Editing a nanobody against an archaeal H protein

The target is a probable glycine cleavage system H protein, or one domain of it, from an unclassified Candidatus Bathyarchaeota archaeon. The site spans strands carrying I47, F48, R50, E68 and V73, and nearby loops carrying K52, K62 and K71. Every structure and binding outcome here is computed, not measured.

Target sequence: MGKIEEFDLPEELYYFEEGRSWAKIESDGRVRVGLSDIAVKMASDIIFIRLKPKNATVVQGKGFGTMESSKWVGPLKSPVAGTIVESNDSLTKNPANIVKDPYGEGWAVVIQPTNLEEDLKNLLHNTEQLTTWAKKERENLQNK

Starting nanobody: EVQLVESGGGLVQAGGSLRLSCVASGITIDEDFLAWYRQPPGNERDWVATIGPLKTLYADSVKGRFTVSRDNAKNTLYLQMNSLEPEDTATYYCWDFLEMIWGQGTLVTVSS

Computed backbone of the complex, before any changes:
Amino acid sequence: MGKIEEFDLPEELYYFEEGRSWAKIESDGRVRVGLSDIAVKMASDIIFIRLKPKNATVVQGKGFGTMESSKWVGPLKSPVAGTIVESNDSLTKNPANIVKDPYGEGWAVVIQPTNLEEDLKNLLHNTEQLTTWAKKERENLQNK
Amino acid sequence: EVQLVESGGGLVQAGGSLRLSCVASGITIDEDFLAWYRQPPGNERDWVATIGPLKTLYADSVKGRFTVSRDNAKNTLYLQMNSLEPEDTATYYCWDFLEMIWGQGTLVTVSS
């Protein structure tokens, strides 16, 4: 149900293409954020994750953390603007949870959003958008 | 307000050395991933080096000649450049991965 072009992309989530991150709007209006299966497959291995702490402010497309693999380092780009209300401290100790369970225990931060309606316009959500994105990223992975 | 300010650029003869500084304000850099990039005249920015909490990575073109370090007490990133060659001529920028910001750059000119 969530498999698209060999990637696991649950269709109920929003995705930020530039950051390869996912956003889940929770019933209380907060937004749970993590790295998508595409990000996991592009990174291959994840050695180190550092997350911004509780009360830090983020903007759509700016970093909520950093990730290091064996060959490169990059920012973890936020799908939405807001204030971080929780950070998953377990990822610093066990980044493998992102690989094992990217949409569950691999969650990274929870954000109290400040510009959600506008931010959602820049996110991918429906099957057609996800399929187009997945095909593009499959090509990127082949050229890795 | 987060800012990165590079300094230490100038004119140097081939074979010489320079030390560049990147002073950060508005953030503490002691556990950040930071990088040096350079932009040769008329060209795009090229990656030079990245420093993280545990290790440092270098572009092949600068390995053995350039060294990145940081001084947490001064909140400053350094690039020690030795055995400079004319192809090292560029504007050098520092970059913070977490905040995704650039400094304004410092020009290095290496004359033959």

Numbering is sequential along each chain. Edited residues belong to the nanobody, and the residues they touch belong to the target. Each mutant is compared with the baseline, the best design so far.

P53 touches target F48, K55 forms a salt bridge with E68, and M100 contacts K62, P75 and K77. After P53→Y, K55→V and M100→E, does binding go down?

Prediction: Yes, it goes down. Y53 and V55 make backbone hydrogen bonds with E68, and E100 bonds to the G63 backbone. However, the E68 salt bridge disappears, as does one between nanobody E99 and target K52, and these losses may outweigh the gains.

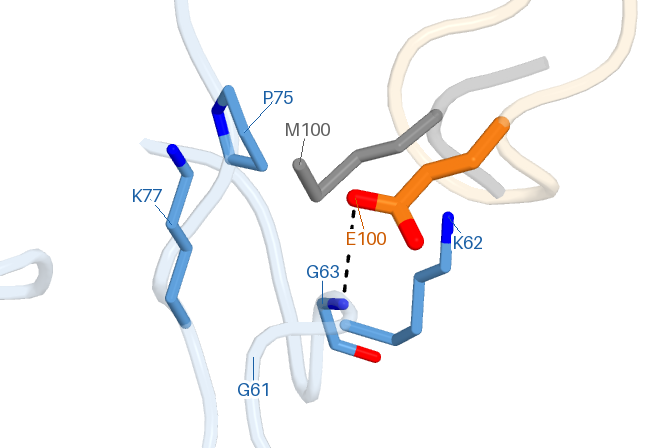
M100→E near target K62, G63, P75 and K77, with the old side chain gray, the new one orange and target residues blue. In every panel, a dashed line is a polar contact in that particular model; the text follows the consensus of the predictions, so the two can differ.

L54 has no steady contact, and L98 touches target K52, G65 and T66. Would a mutant with P53→Y, L54→R, L98→W and M100→E outcompete the baseline?

Prediction: Yes, plausibly, and it becomes the baseline. R54 reaches I47 and makes a backbone hydrogen bond with E68. W98 spreads over target R50, L51, K52 and G65, with a backbone bond to K52. The same salt bridges vanish, so the added contacts may compensate, though no edit is isolated.

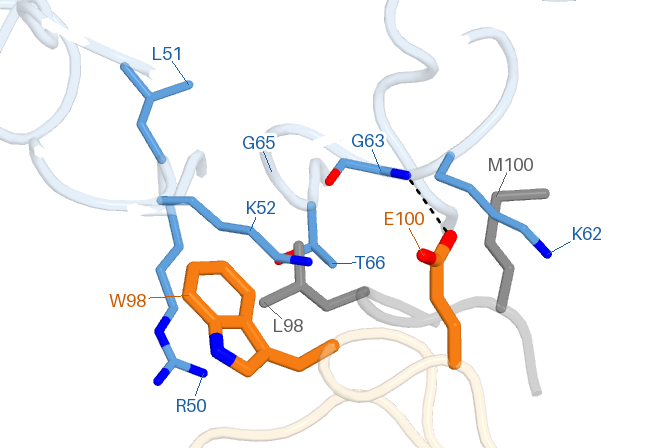
L98→W and M100→E near target R50, L51, K52, K62 and G63.

D32 pairs with target R50, F33 contacts F48, T66, M67, E68 and V73, and K55 lies against E68 and S70. Do D32→F, F33→A and K55→V give a stronger or weaker binder?

Prediction: Stronger, and all three are carried forward. F32 rests on R50, A33 scarcely reaches the target, and V55 keeps the backbone bond with E68. Nanobody R54 gains F48, while L57 trades V73 for K71 and W72. Removing bulk at 33 may let the neighboring CDR2 loop settle.

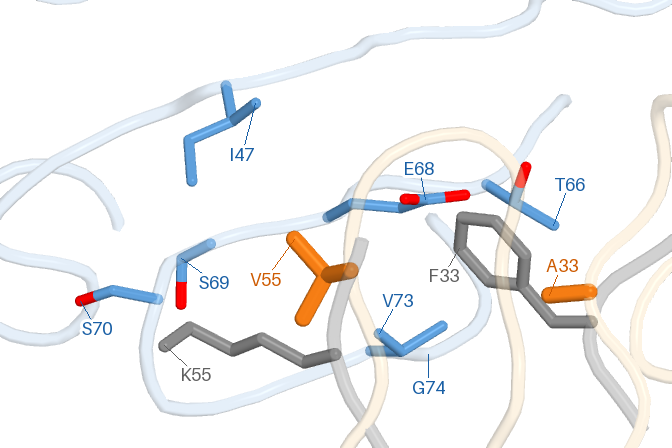
K55→V and F33→A near target T66, E68, S70 and V73.

Y53 touches target F48 and makes a backbone hydrogen bond with E68. Does Y53→I help or hurt?

Prediction: Neither, so tyrosine stays. Isoleucine keeps both interactions, suggesting that the aromatic ring is dispensable.

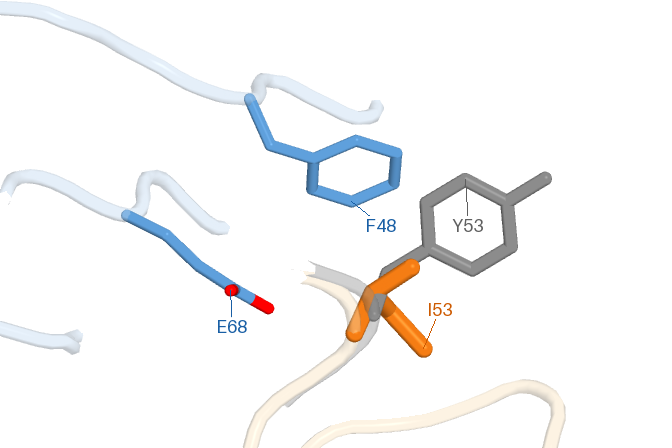
Y53→I beside target F48 and E68.

Nanobody T50 touches V73, W98 covers target R50, L51 and K52, and E100 contacts K62 and G63. After T50→L, W98→Y and E100→D, does binding fall?

Prediction: Yes, sharply. L50 keeps V73, Y98 trades L51 for T66, and D100 forms a salt bridge with K62 but loses the G63 bond. The shorter reach at 98 and 100 may be responsible.

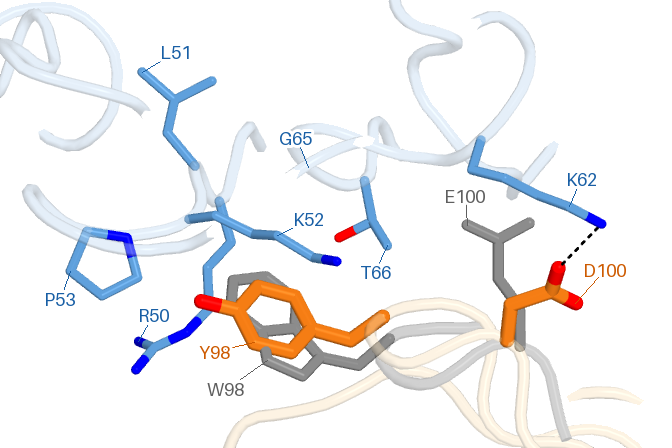
W98→Y and E100→D near target R50, L51, K52 and K62.

Nanobody G52 grazes E68, R54 lies on I47 and F48, and F97 touches V73 and G74. Would G52→H, R54→F and F97→V outcompete the baseline?

Prediction: No, the mutant would plausibly lose by a wide margin. F54 keeps the old contacts and V97 lies on T66, G74 and P75. H52 meets F48, E68 and V73, while nanobody Y53 loses its E68 bond, hinting that histidine crowds the loop.

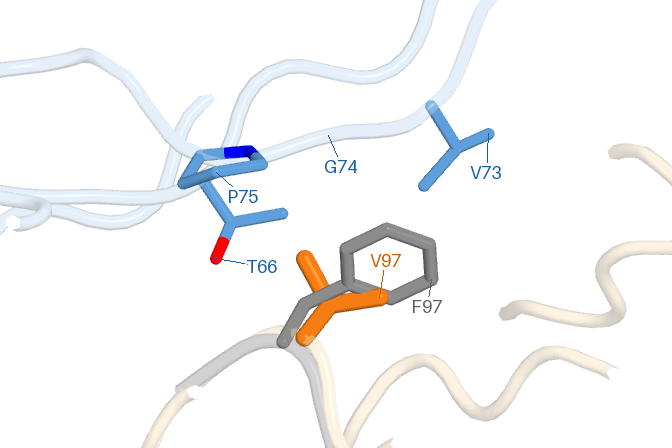
F97→V near target T66, V73, G74 and P75.

R54 touches target I47 and F48, V55 touches E68, and F97 touches V73 and G74. Do R54→K, V55→L and F97→Y make a stronger or weaker binder?

Prediction: Weaker. K54 loses F48, L55 shifts toward I47 and S70, and Y97 keeps the same partners. Lysine preserves the charge but lacks arginine's flat end, which may suit F48 better.

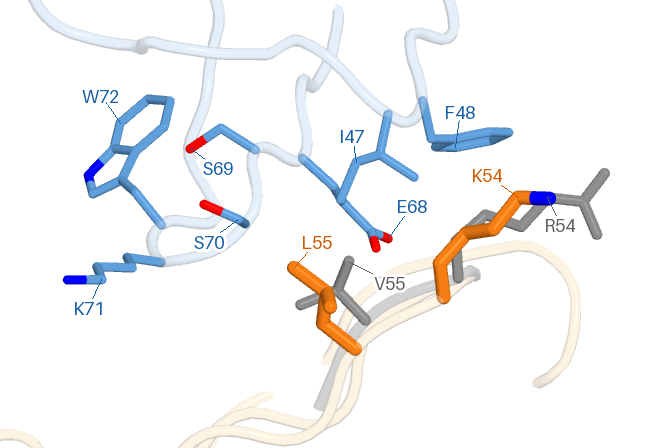
V55→L and R54→K near target I47, F48, E68 and S70.

E31 forms a salt bridge with target R50. Does E31→R help or hurt?

Prediction: Neither, and glutamate stays. R31 makes a backbone hydrogen bond with R50 despite their like charges, so the salt bridge seems to add little.

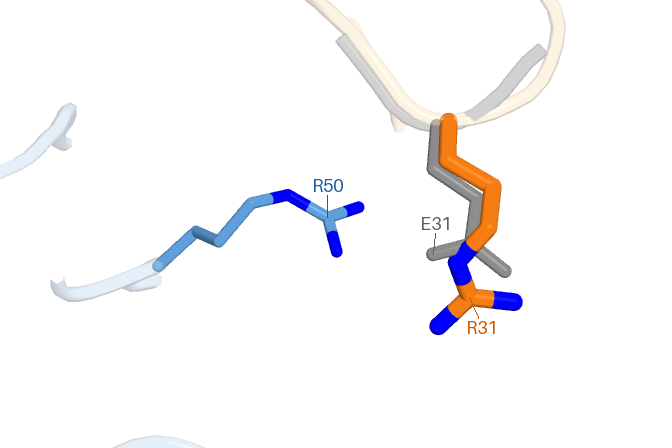
E31→R beside target R50.

E31 pairs with target R50, G52 skims E68, and W98 covers R50, L51 and K52. After E31→D, G52→A and W98→L, does binding drop?

Prediction: Yes, it drops. D31 makes a backbone bond with R50, and A52 presses on E68 and V73. L98 loses R50, L51 and the backbone bond to target K52, and nanobody F32 also leaves R50. Both the reduced coverage and the added methyl at 52 could matter.

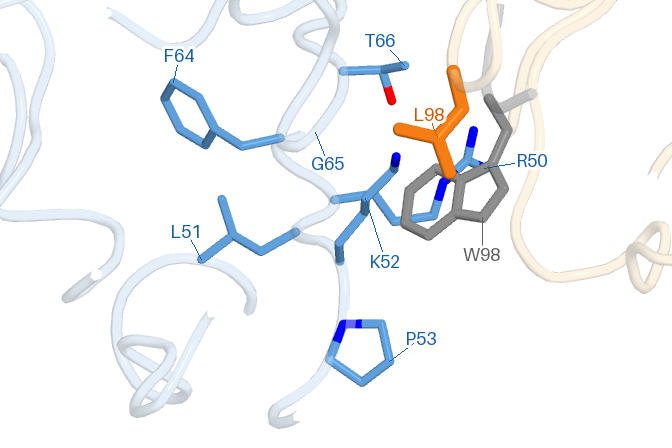
W98→L near target R50, L51, K52, G65 and T66.

V55 touches target E68, L57 touches K71 and W72, and F97 touches V73 and G74. Would V55→I, L57→R and F97→Y outcompete the baseline?

Prediction: No, plausibly it would lose. I55 shifts onto V73 and Y97 adds P75. R57 bonds to the K71 backbone but leaves W72, and giving up that hydrophobic contact may be part of the cost.

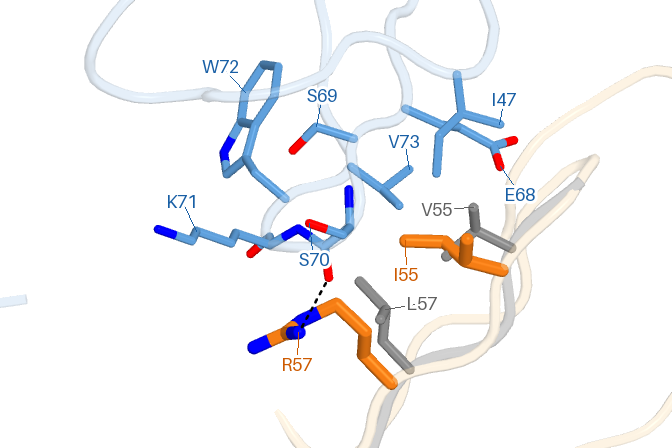
V55→I and L57→R near target E68, K71, W72 and V73.

A33 only brushes target E68 and V73, W98 covers R50 to K52, and E100 contacts K62 and G63. Is the binder stronger or weaker with A33→I, W98→H and E100→D?

Prediction: Much weaker. I33 reaches T66 and V73, but H98 touches only T66 and D100 has no steady partner. The likely cause is that the CDR3 loop loses much of its hold.

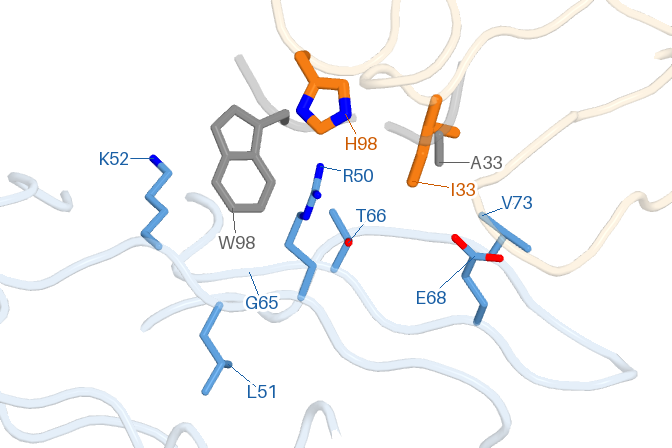
W98→H and A33→I near target R50, K52, T66 and V73.

F97 lies against target V73 and G74. Does F97→A help or hurt?

Prediction: It helps, and the mutant becomes the baseline. Alanine only skims T66 and P75, but nanobody V55, L57 and W95 gain contacts with S69, V73 and P75, respectively. The ring may have kept these residues from seating well.

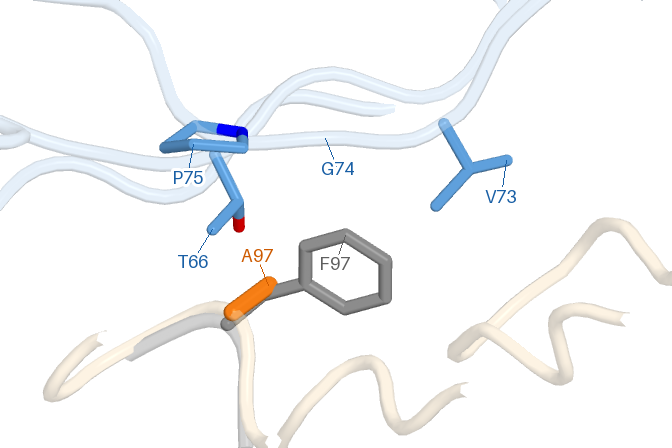
F97→A near target T66, V73, G74 and P75.

Nanobody G52 grazes target E68 and V73. After G52→K, does binding go down?

Prediction: Yes, steeply. The lysine forms a salt bridge with E68, but nanobody Y53 loses its E68 bond and R54 leaves I47 and F48. There appears to be little room for a side chain here, even one of complementary charge.

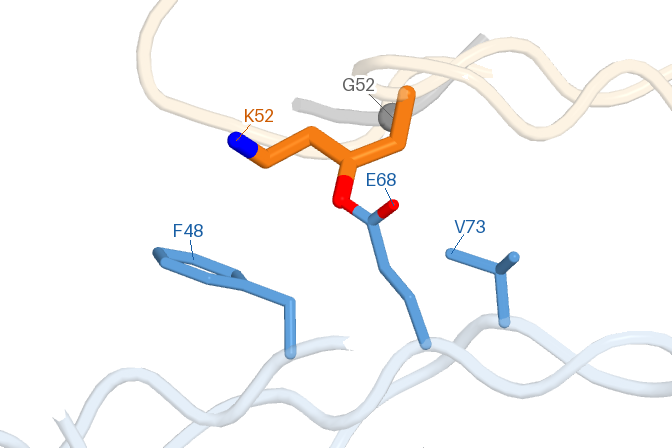
G52→K near target F48, E68 and V73.

V55 now contacts target I47, E68, S69 and V73 and makes a backbone bond with E68. Would V55→P outcompete the baseline?

Prediction: No, it would plausibly lose badly. Proline touches only E68, and nanobody R54 leaves F48. With no backbone NH and a rigid ring, proline probably both breaks the bond and distorts the loop.

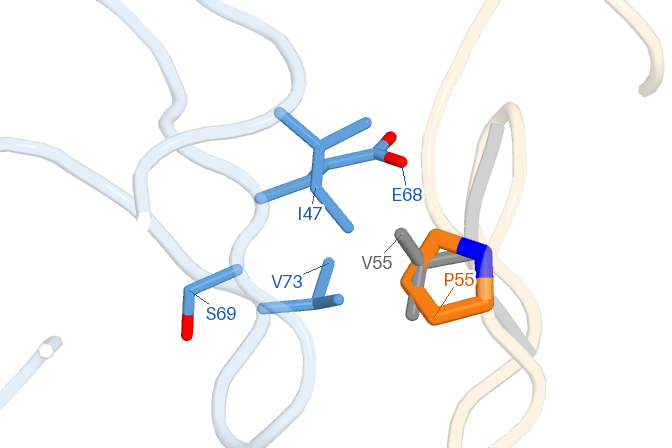
V55→P near target I47, E68, S69 and V73.

E31 now makes a backbone bond with target R50, Y53 touches F48, and E100 contacts K62, G63 and P75. Do E31→M, Y53→H and E100→T give a stronger or weaker binder?

Prediction: Weaker. M31 has no steady contact, while H53 keeps tyrosine's interactions. T100 bonds to K62 but not G63. The lost bonds at 31 and 100 are both possible causes.

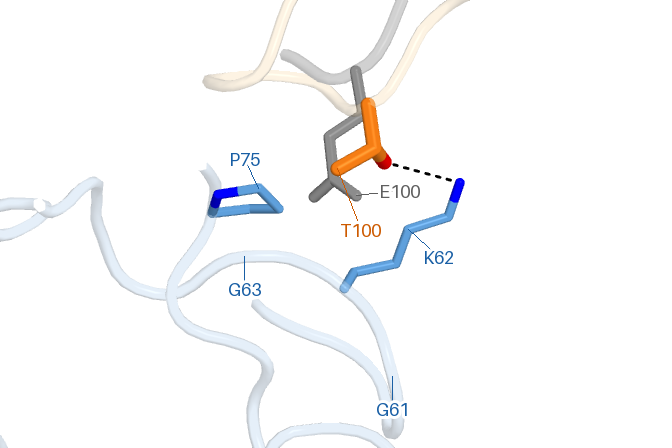
E100→T near target K62, G63 and P75.

F32 rests on target R50, Y53 on F48, L57 on K71, W72 and V73, and E100 on K62 and P75. Do F32→Y, Y53→I, L57→I and E100→D help or hurt?

Prediction: They hurt. Y32 hardly reaches R50, I57 loses K71, and D100 again swaps the G63 bond for a K62 salt bridge. Y53→I was neutral alone, so the other edits are likelier causes.

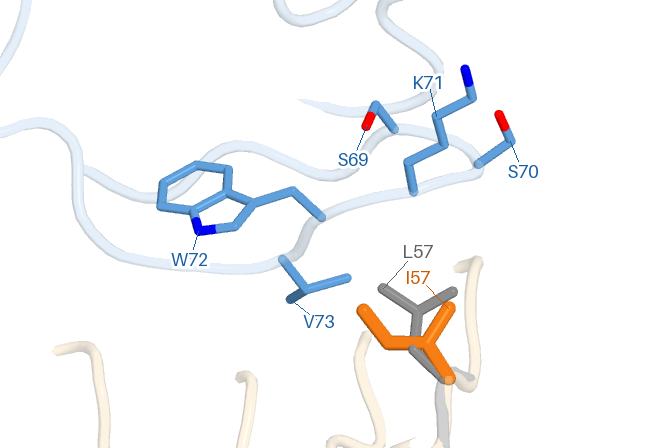
L57→I near target K71, W72 and V73.

A33 and G52 skim target V73, while Y53 and R54 touch F48 and bond with E68. After A33→V, G52→N, Y53→R and R54→W, does binding decline?

Prediction: Yes, greatly. V33, N52 and W54 all contact E68, but the backbone bonds from nanobody positions 53, 54 and 55 disappear. R53 also sits near the like charge of target R50. Crowding and repulsion may together dislodge the loop.

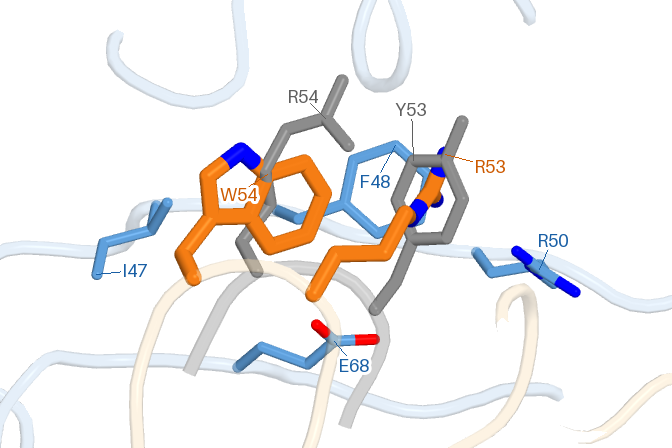
R54→W and Y53→R near target I47, F48, R50 and E68.

Y53 still touches target F48 and bonds with E68. Would Y53→P outcompete the baseline?

Prediction: Plausibly not; they look evenly matched, so tyrosine stays. Proline keeps F48 and loses the backbone bond, which therefore seems dispensable at this position.

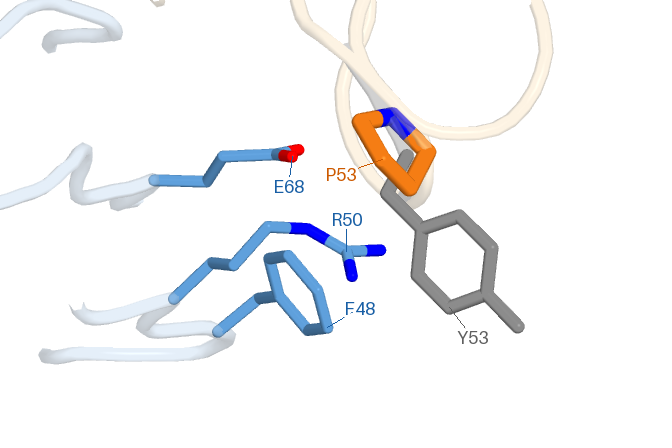
Y53→P near target F48, R50 and E68.

The best design carries D32→F, F33→A, P53→Y, L54→R, K55→V, F97→A, L98→W and M100→E. It is predicted to bind far better than the starting nanobody, with a confidently modelled interface.

Final nanobody: EVQLVESGGGLVQAGGSLRLSCVASGITIDEFALAWYRQPPGNERDWVATIGYRVTLYADSVKGRFTVSRDNAKNTLYLQMNSLEPEDTATYYCWDAWEEIWGQGTLVTVSS

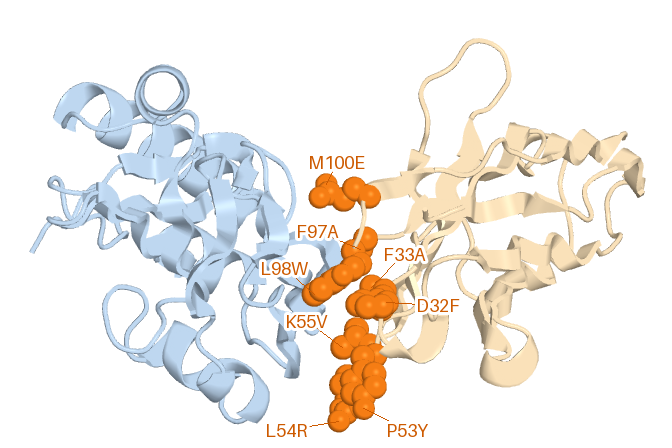
The final complex, with the target pale blue, the binder pale orange and side chains that differ from the start as orange spheres.

Against this target, the predictions favor a CDR2 that makes backbone bonds with target E68, especially from nanobody position 55. They favor glycine at 52, arginine at 54 against I47 and F48, compact valine at 55, and leucine at 57 against K71, W72 and V73. Position 53 accepts tyrosine, isoleucine or proline against F48.

Elsewhere, they favor a broad tryptophan at 98 across target R50 to K52, a glutamate at 100 long enough to reach the G63 backbone, phenylalanine at 32 against R50, and small residues at 33 and 97. Charge at 31 matters little. The preferences at 32, 33, 54, 57, 98 and 100 rest on combined edits and are less certain.

The predictions argue against a side chain at nanobody position 52, proline at 55, a bulky ring at 97, and adding salt bridges at the expense of a close fit.